Antibody Fv design against a DUF4936 protein

The target is a DUF4936 domain-containing protein from Burkholderiales: MARRLYVYYRVPQALLAATVAAVRQVQTALAAAHPGLQTELLRRPELRDGEVTLMETYAGPLSEAVFAAITQATSALPQPRHSEWFQPLE

The starting Fv, with heavy (HC) and light (LC) chains each numbered sequentially: VH: EVKLQQSGAELARPGTSVKLSCKASGYTFTLHNMQWIKQRPGQGLEWIGAVIPFIGGTRFSQKFKGKATLTADKSSSTAYMQLSSLSSEDSAVYFCARLFVSMDSGHHQAFDYWGQGTSVTVSA VL: DIVMTQSQKFMSTSIGDRVSITCKASQNIENYVAWYQQKPGQSPKLLIYSASKRYTGVPDRFIGSESGTDFTLTISNMQSEDLADYFCQQSYGSPWAFGAGTKLELK

Structure prediction before any mutation:
Amino acid sequence: MARRLYVYYRVPQALLAATVAAVRQVQTALAAAHPGLQTELLRRPELRDGEVTLMETYAGPLSEAVFAAITQATSALPQPRHSEWFQPLE
Amino acid sequence: EVKLQQSGAELARPGTSVKLSCKASGYTFTLHNMQWIKQRPGQGLEWIGAVIPFIGGTRFSQKFKGKATLTADKSSSTAYMQLSSLSSEDSAVYFCARLFVSMDSGHHQAFDYWGQGTSVTVSA
Amino acid sequence: DIVMTQSQKFMSTSIGDRVSITCKASQNIENYVAWYQQKPGQSPKLLIYSASKRYTGVPDRFIGSESGTDFTLTISNMQSEDLADYFCQQSYGSPWAFGAGTKLELK
């Protein structure tokens, strides 16, 4: 069953470029290791308390094992990390 | 059975370095991050940092940058911590610990399996 | 850095009692709290994650709860094997910080 995982957090502007590079590296590695996993990196247009809100997206067959792999691989990225799960409407 | 086997006790002189090891078995090494935690006698626990074997990355407490170097060898399922420029404040028990993740835990960082600890004694 | 304060270093209790160990965060950390048990000469054991969820195999007498920035580990019906040090840990912001610990002792 295809699910979507959305993970968001805030990043100080001074750390934005380094964080984006780190996220893209991790997402590329995850997509290579997990066939069918699709990833994106988004941001809110507006700042919140002077910080950028980033959103990592993950789509595809998100088993418990794949969720654990994502979480382990991204654990050095900014904290706290908030997650929301969605599924497509049929 | 998940097991983290740490290297034996170290007796070191000030100004030298030591390299501690933590060999993992009973699970796929690259699927779980490894933490290093310091405990001085009669004191609490201090998080030193973590290695992320999947991507070869590390993360450190600012306090331990320059003191600790973390590496991992995927082929032997072993994590390493080198402590440099040793002083009496580095005398402690050092644990490796595995990051626990479940659907229920989400992004919370809690450590489910711990090694037995390695005692480092820096002689005065 | 986020500080986790366990104000009581020692707590006296009796077998069969309900005992509560507290931990206060220096800021709002939501429910990003874990609790550990450590016996002399042993490594810590994970008891509670996400403030209130028991790790696999942990007896249901161990109960985690939260109110604002105050976090509590309650042991209902205390057993002799529960005599140990207890540590809280936050994972809301790096570096992950531990409380200084609370040692349970018999009266």
């Amino acid at each position: 069953m295809a699910r979507r995982l959305y993970v968001y957090y805030r990043v100080p502007q001074a750390l934005l470029a380094a964080t984006v590079a780190a996220v893209r590296q991790v997402q590329t590695a995850l997509a290579a290791a997990h066939p069918g996993l699709q990833t994106e990196l988004l941001r809110r247009p507006e700042l919140r308390d002077g910080e950028v809100t980033l959103m990592e997206t993950y789509a595809g067959p998100l088993s418990e094992a794949v969720f654990a792999a994502i979480t382990q691989a991204t654990s050095a990225l900014p904290q706290p990390r908030h997650s929301e799960w969605f599924q497509p409407l049929e | 059975e998940v097991k983290l086997q740490q290297s034996g006790a170290e007796l070191a002189r000030p100004g030298t370095s030591v390299k501690l090891s933590c060999k993992a078995s009973g699970y796929t090494f690259t699927l779980h991050n490894m933490q290093w935690i310091k405990q001085r006698p009669g004191q609490g626990l201090e998080w030193i940092g973590a290695v992320i074997p999947f991507i070869g990355g590390t993360r450190f407490s600012q306090k331990f940058k320059g003191k600790a170097t973390l590496t991992a060898d995927k082929s032997s399922s072993t994590a390493y911590m080198q402590l440099s420029s040793l002083s009496s404040e580095d005398s402690a028990v050092y644990f490796c610990a595995r990051l626990f993740v479940s659907m229920d835990s989400g992004h919370h960082q809690a450590f489910d399996y711990w090694g037995q600890g390695t005692s480092v004694t820096v002689s005065a | 850095d986020i500080v986790m304060t366990q104000s009581q270093k020692f707590m006296s209790t009796s077998i069969g009692d309900r005992v509560s160990i507290t931990c206060k965060a220096s800021q709002n950390i939501e429910n990003y709290v874990a609790w550990y048990q450590q016996k002399p000469g042993q490594s810590p054991k994970l008891l509670i994650y996400s403030a209130s969820k028991r790790y696999t195999g942990v007896p249901d007498r161990f109960i985690g709860s939260e109110s604002g920035t105050d976090f509590t580990l309650t042991i209902s019906n205390m057993q002799s094997e529960d005599l140990a040090d207890y540590f809280c840990q936050q994972s809301y912001g790096s570096p992950w910080a531990f409380g200084a610990g609370t040692k349970l002792e018999l009266k």

All structures and binding effects here are computed rather than measured, and may be mistaken.

Step 1. HC F54L, HC H107S and LC E30H are combined. HC F54 (CDR-H2) lies against target A29, L30, A33 and A73; HC H107 (CDR-H3) meets target V7, R81 and S83; LC E30 (CDR-L1) grazes target H82. In this variant, predicted binding is weaker than in the starting design, which remains the template. HC L54 keeps only target A29 and L30, HC S107 merely brushes the target, and LC H30 finds no lasting partner. Lost ring packing may be responsible, though no substitution is isolated.

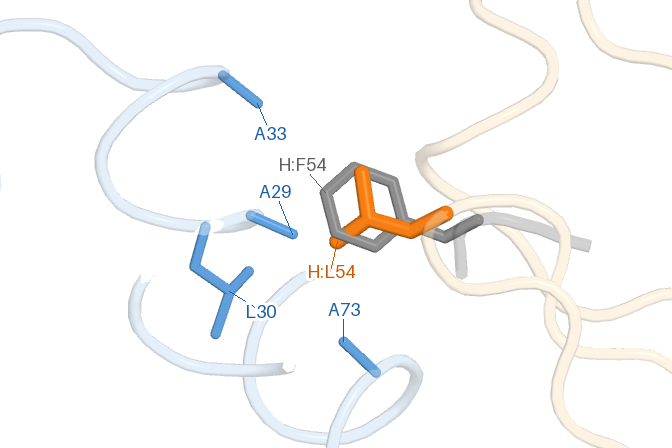
HC F54L beside target A29, L30, A33 and A73, with the old side chain gray, the new one orange and target residues blue. Here and below, any dashes link polar atoms that lie close in one sampled model; only those that persist from model to model count as bonds in the text.

Step 2. HC F54M alone replaces the ring spanning target A29, L30, A33 and A73. The prediction for this variant: it binds far worse. Methionine reaches only target A69, and hydrogen bonds from HC H32 and L99 to target Q72 disappear. A flexible chain probably bridges these helices less securely than a rigid ring.

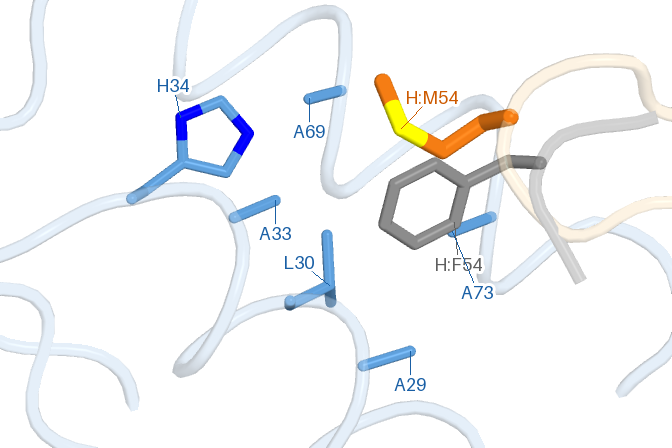
HC F54M with target A29, L30, A33, A69 and A73.

Step 3. HC N33R, HC I52L and LC Y32N come together. HC N33 (CDR-H1) hydrogen-bonds to target Q72 and S75, HC I52 (CDR-H2) rests on target A76, and LC Y32 (CDR-L1) bonds to the target R81 backbone. Should these be adopted, the target is expected to be held far more weakly. The complex cannot be placed reliably, so contacts offer no explanation.

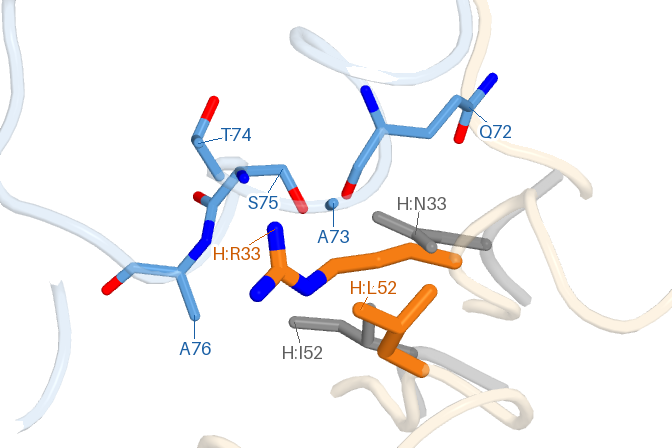
HC N33R and I52L, overlaid on the template's pose, near target Q72, S75 and A76.

Step 4. HC G106L adds a side chain where CDR-H3 skims target F67 and T71. The mutant looks like a large setback in the prediction, with no dependable binding arrangement. The loop may need glycine's small size or backbone freedom.

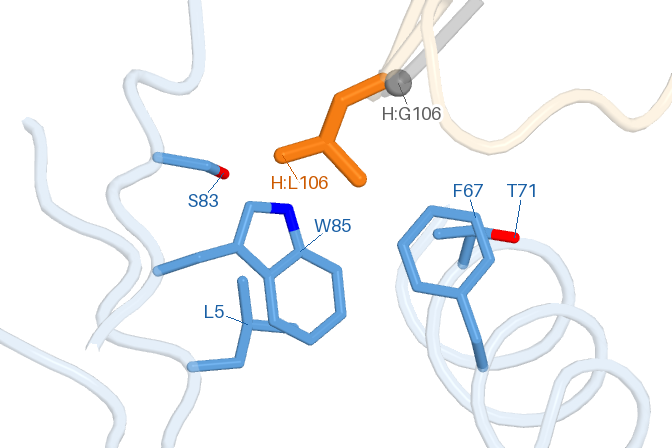
HC G106L with target F67, T71, S83 and W85.

Step 5. LC S94D changes a CDR-L3 serine with no consistent target contact. Per the model, it probably leaves affinity about the same, and the template stays. Aspartate grazes target Q79, while packing lapses between LC W96 and that residue, and between HC H107 and target R81. The charge apparently finds no useful partner.

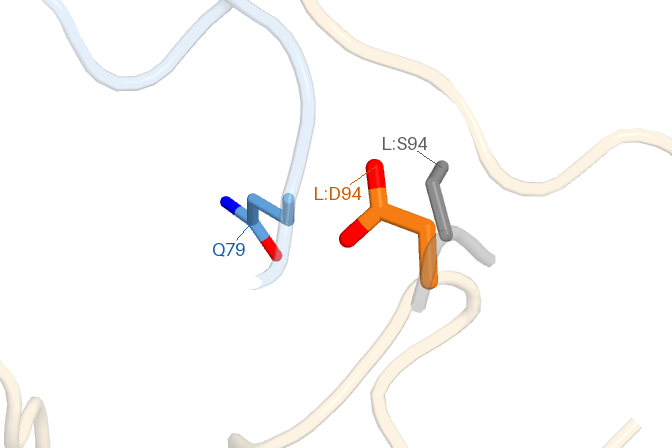
LC S94D beside target Q79.

Step 6. HC I55V, M103A and H107F are combined. HC I55 (CDR-H2) touches target V26; in CDR-H3, M103 covers target E64, F67 and W85, and H107 meets target V7, R81 and S83. As a result of these substitutions, predicted affinity increases, and the variant becomes the template. HC V55 only grazes target A29. HC A103 keeps target F67 and makes backbone hydrogen bonds to target S83 and W85. HC F107 lies against target T71, S75 and R81, and the backbones of HC F107 and G106 pair with target R81 and S83, respectively. The loop seems to settle along the target's strand, but no single substitution can take the credit.

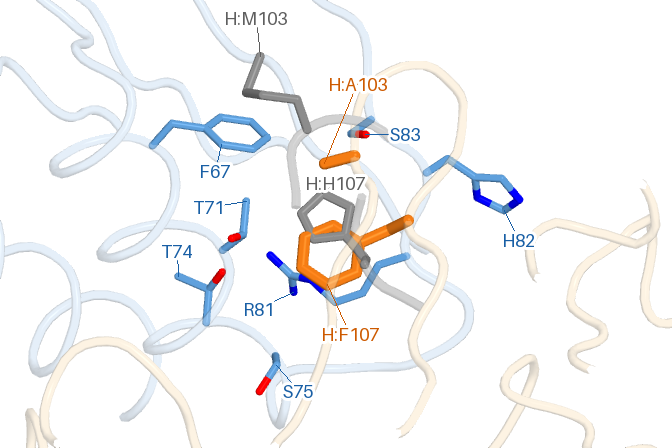
HC H107F and M103A with target F67, T71, S75, R81 and S83.

Step 7. HC F107W enlarges the ring touching target T71, S75 and R81. In this variant, the modelled bond with the target is much weaker than in the template. Tryptophan adds target L5, V7, F67 and S83 but gives up backbone pairing with target R81, while HC A103 loses target F67 and S83. The bulk probably pries the loop from the strand.

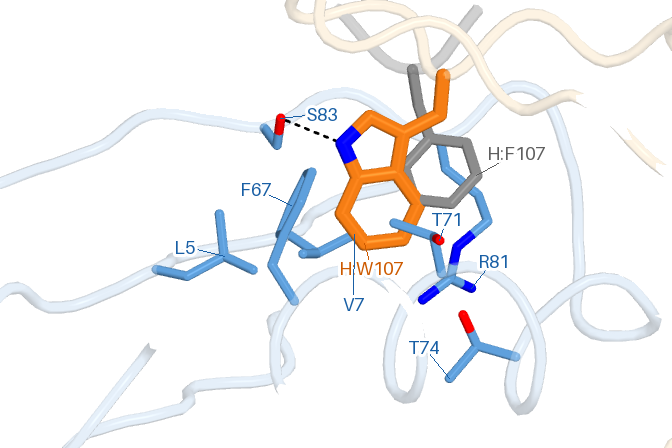
HC F107W among target L5, V7, F67, T71, R81 and S83.

Step 8. LC E30F, Y32F and Y92F replace residues that, respectively, hydrogen-bond to target H82, bond to the target R81 backbone and, from CDR-L3, cover target P80. The computed verdict: this variant binds far worse. The phenylalanines gather around target P80, both hydrogen bonds vanish, and HC A103 loses target F67 and S83. Added nonpolar contact apparently cannot make up for these losses.

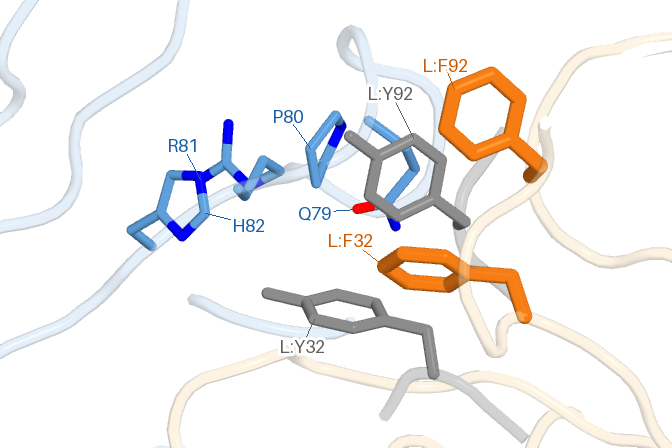
LC Y32F and Y92F with target Q79, P80, R81 and H82.

Step 9. HC F54T, V55Y and F107Q alter the ring at target A29, L30, A33 and A73, the valine grazing target A29, and the ring at target T71, S75 and R81. Should they be adopted, the predicted hold on the target will be far weaker. No trustworthy pose emerges. Exchanging both rings for polar side chains is a plausible but unproven cause.

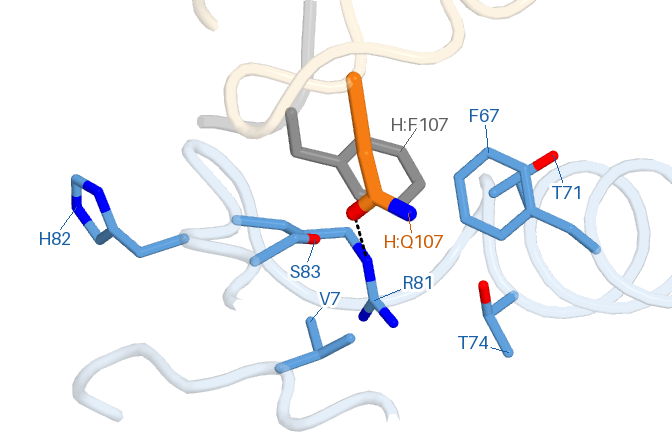
HC F107Q with target V7, F67, T71, R81 and S83.

Step 10. HC L31I reshapes a CDR-H1 residue in faint contact with target A69 and Q72. The mutant looks like an improvement in the model and becomes the template. Isoleucine sits against target A68 and A69, probably because branching nearer the backbone suits this flat stretch of helix.

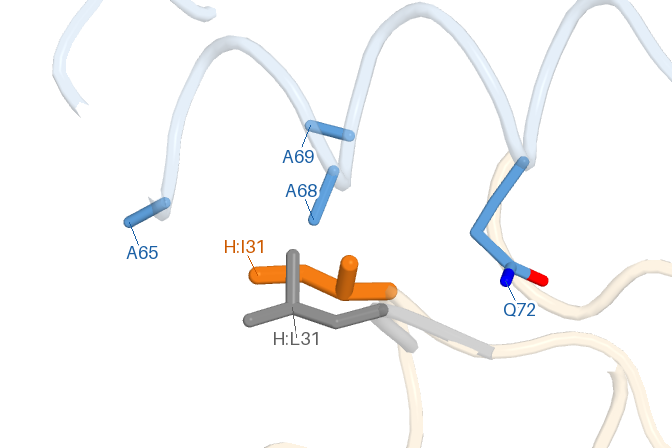
HC L31I beside target A65, A68, A69 and Q72.

Step 11. HC L99N, HC F100I and LC Y32H are combined. In CDR-H3, L99 leans on target Q72 and bonds to it through the backbone, while F100 hardly reaches it; LC Y32 bonds to the target R81 backbone. Per the model, the combination probably lowers affinity sharply. The pose shifts, HC N99 and I100 only brush target Q72, LC H32 disengages, and HC I31 leaves its alanines. The lost hydrogen bonds may contribute, but the effects cannot be separated.

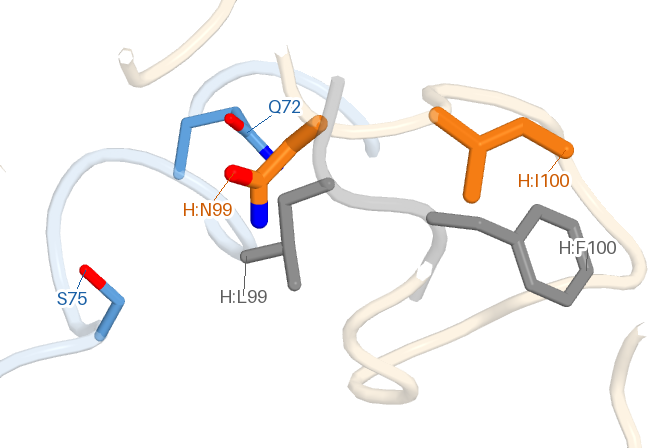
HC L99N and F100I near target Q72 and S75.

Step 12. HC I31L, H32S and N33A rework CDR-H1, where I31 touches target A68 and A69, H32 touches target Q72, and N33 bonds to target Q72 and S75. As a result, computed affinity decreases greatly. HC L31 and S32 just graze target Q72, HC A33 keeps only its backbone bond there, and CDR-H3 loses bonds to target S83. Undoing step 10 and removing the amide probably both cost something.

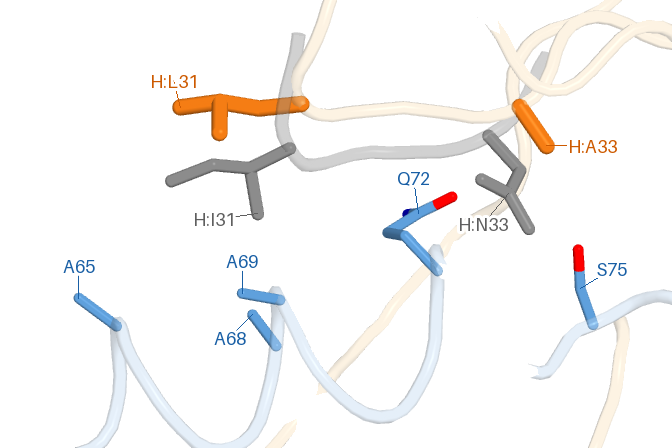
HC N33A and I31L with target A68, A69, Q72 and S75.

Step 13. LC Y92W enlarges the ring resting on target P80. In this variant, predicted binding is stronger than in the template, so the substitution is carried forward. Tryptophan stays on the proline, and nearby LC S94 gains hydrogen bonds to target Q79. Proline stacks well against aromatic faces, and the broader ring may also position CDR-L3 better.

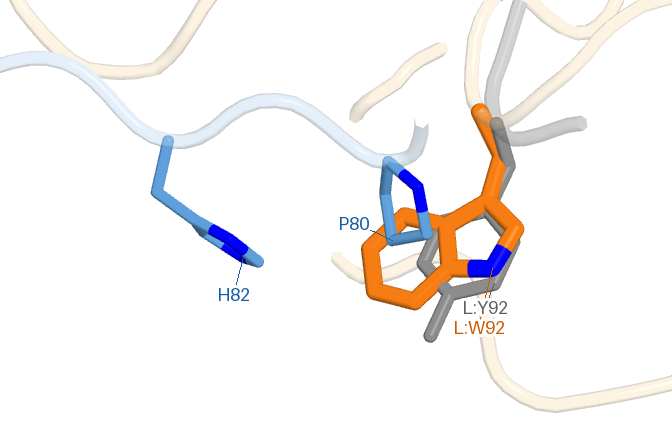
LC Y92W beside target P80 and H82.

Step 14. HC N33H replaces the amide bonded to target Q72 and S75. The prediction here: the variant binds much worse. Histidine keeps the same interactions, and HC I31 even gains target Q72, so the contacts do not explain the drop.

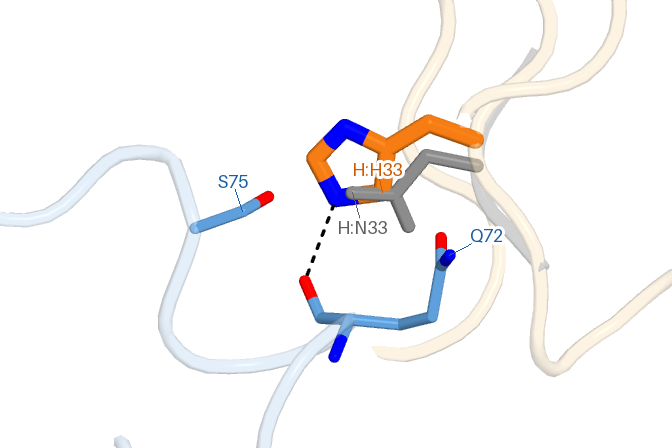
HC N33H with target Q72 and S75.

Step 15. HC I52Y puts a ring where isoleucine now lightly touches target Q72, A73 and A76. Should it be adopted, the target is expected to be held more weakly. The Fv binds in a different pose, with tyrosine against target L15 and P78, suggesting that the original arrangement lacks room for it.

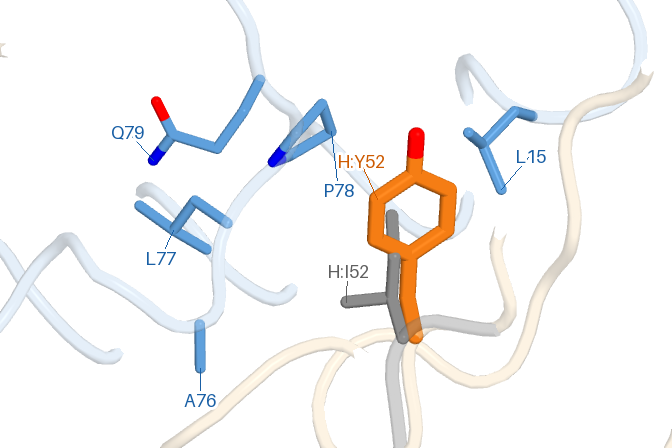
HC I52Y near target L15, A76 and P78, with the template overlaid on the variant's pose.

Step 16. HC Q109E changes a CDR-H3 glutamine that lies against target S75 and hydrogen-bonds to its backbone. The modelled mutant looks like a long step backward. Glutamate only skims target S75 and Q79, and HC G106 loses its backbone pairing with target S83. The likely reason is that a carboxylate cannot donate a hydrogen bond to a backbone carbonyl.

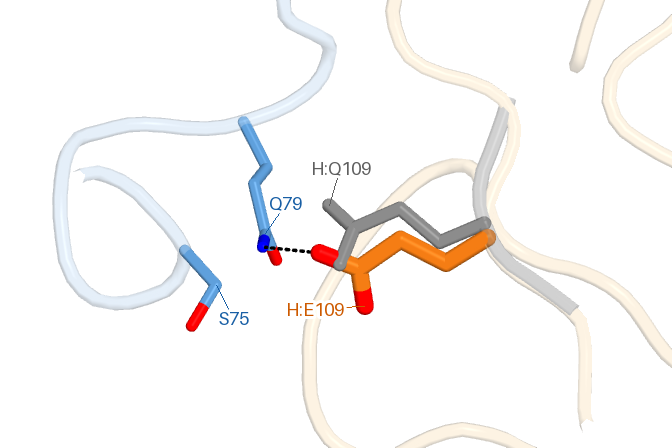
HC Q109E near target S75 and Q79.

Step 17. HC F100A removes a CDR-H3 ring from a residue in marginal contact with target Q72. Per the model, it probably lowers affinity a great deal. Alanine gains a backbone bond to target Q72, but the pose shifts and HC I31 and H32 lose their packing. The ring may brace the binder's own loops, which would also fit step 11.

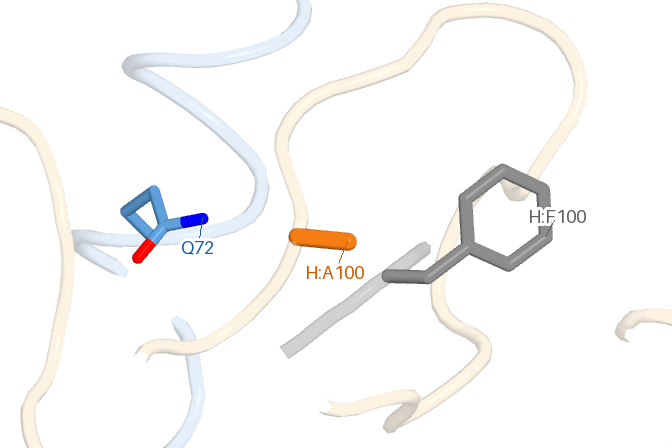
HC F100A beside target Q72.

The best design is the template from step 13, carrying HC L31I, I55V, M103A and H107F with LC Y92W. Its interface is confidently modelled, and it is predicted to bind far better than the start.

Its sequence: VH: EVKLQQSGAELARPGTSVKLSCKASGYTFTIHNMQWIKQRPGQGLEWIGAVIPFVGGTRFSQKFKGKATLTADKSSSTAYMQLSSLSSEDSAVYFCARLFVSADSGFHQAFDYWGQGTSVTVSA VL: DIVMTQSQKFMSTSIGDRVSITCKASQNIENYVAWYQQKPGQSPKLLIYSASKRYTGVPDRFIGSESGTDFTLTISNMQSEDLADYFCQQSWGSPWAFGAGTKLELK

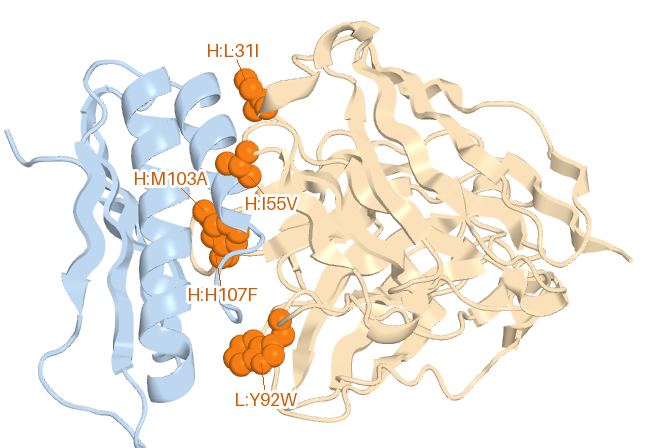
The whole final complex, with the target pale blue, the binder pale orange and side chains that differ from the start as orange spheres.

On the target's helices, the predictions favor close nonpolar fits: HC F54 across target A29, L30, A33 and A73, and HC I31 on target A68 and A69. Around target Q72 and S75 they favor the neutral amides of HC N33 and Q109, supported by HC H32 and L99. Along target R81 to S83 they favor backbone hydrogen bonds from a CDR-H3 with small residues at HC 103 and 106 and phenylalanine at HC 107. On the light chain, they favor tryptophan at LC 92 over target P80, with LC E30 and Y32 kept as hydrogen-bond partners for target H82 and R81.

The predictions disfavor extra bulk at HC 52, 106 and 107, methionine at HC 54, histidine at HC 33, a negative charge at HC 109, and removing the HC F100 ring, however little it touches the target. Added contacts appear to help only when the existing packing and hydrogen bonds largely survive, and even then a predicted gain is not assured.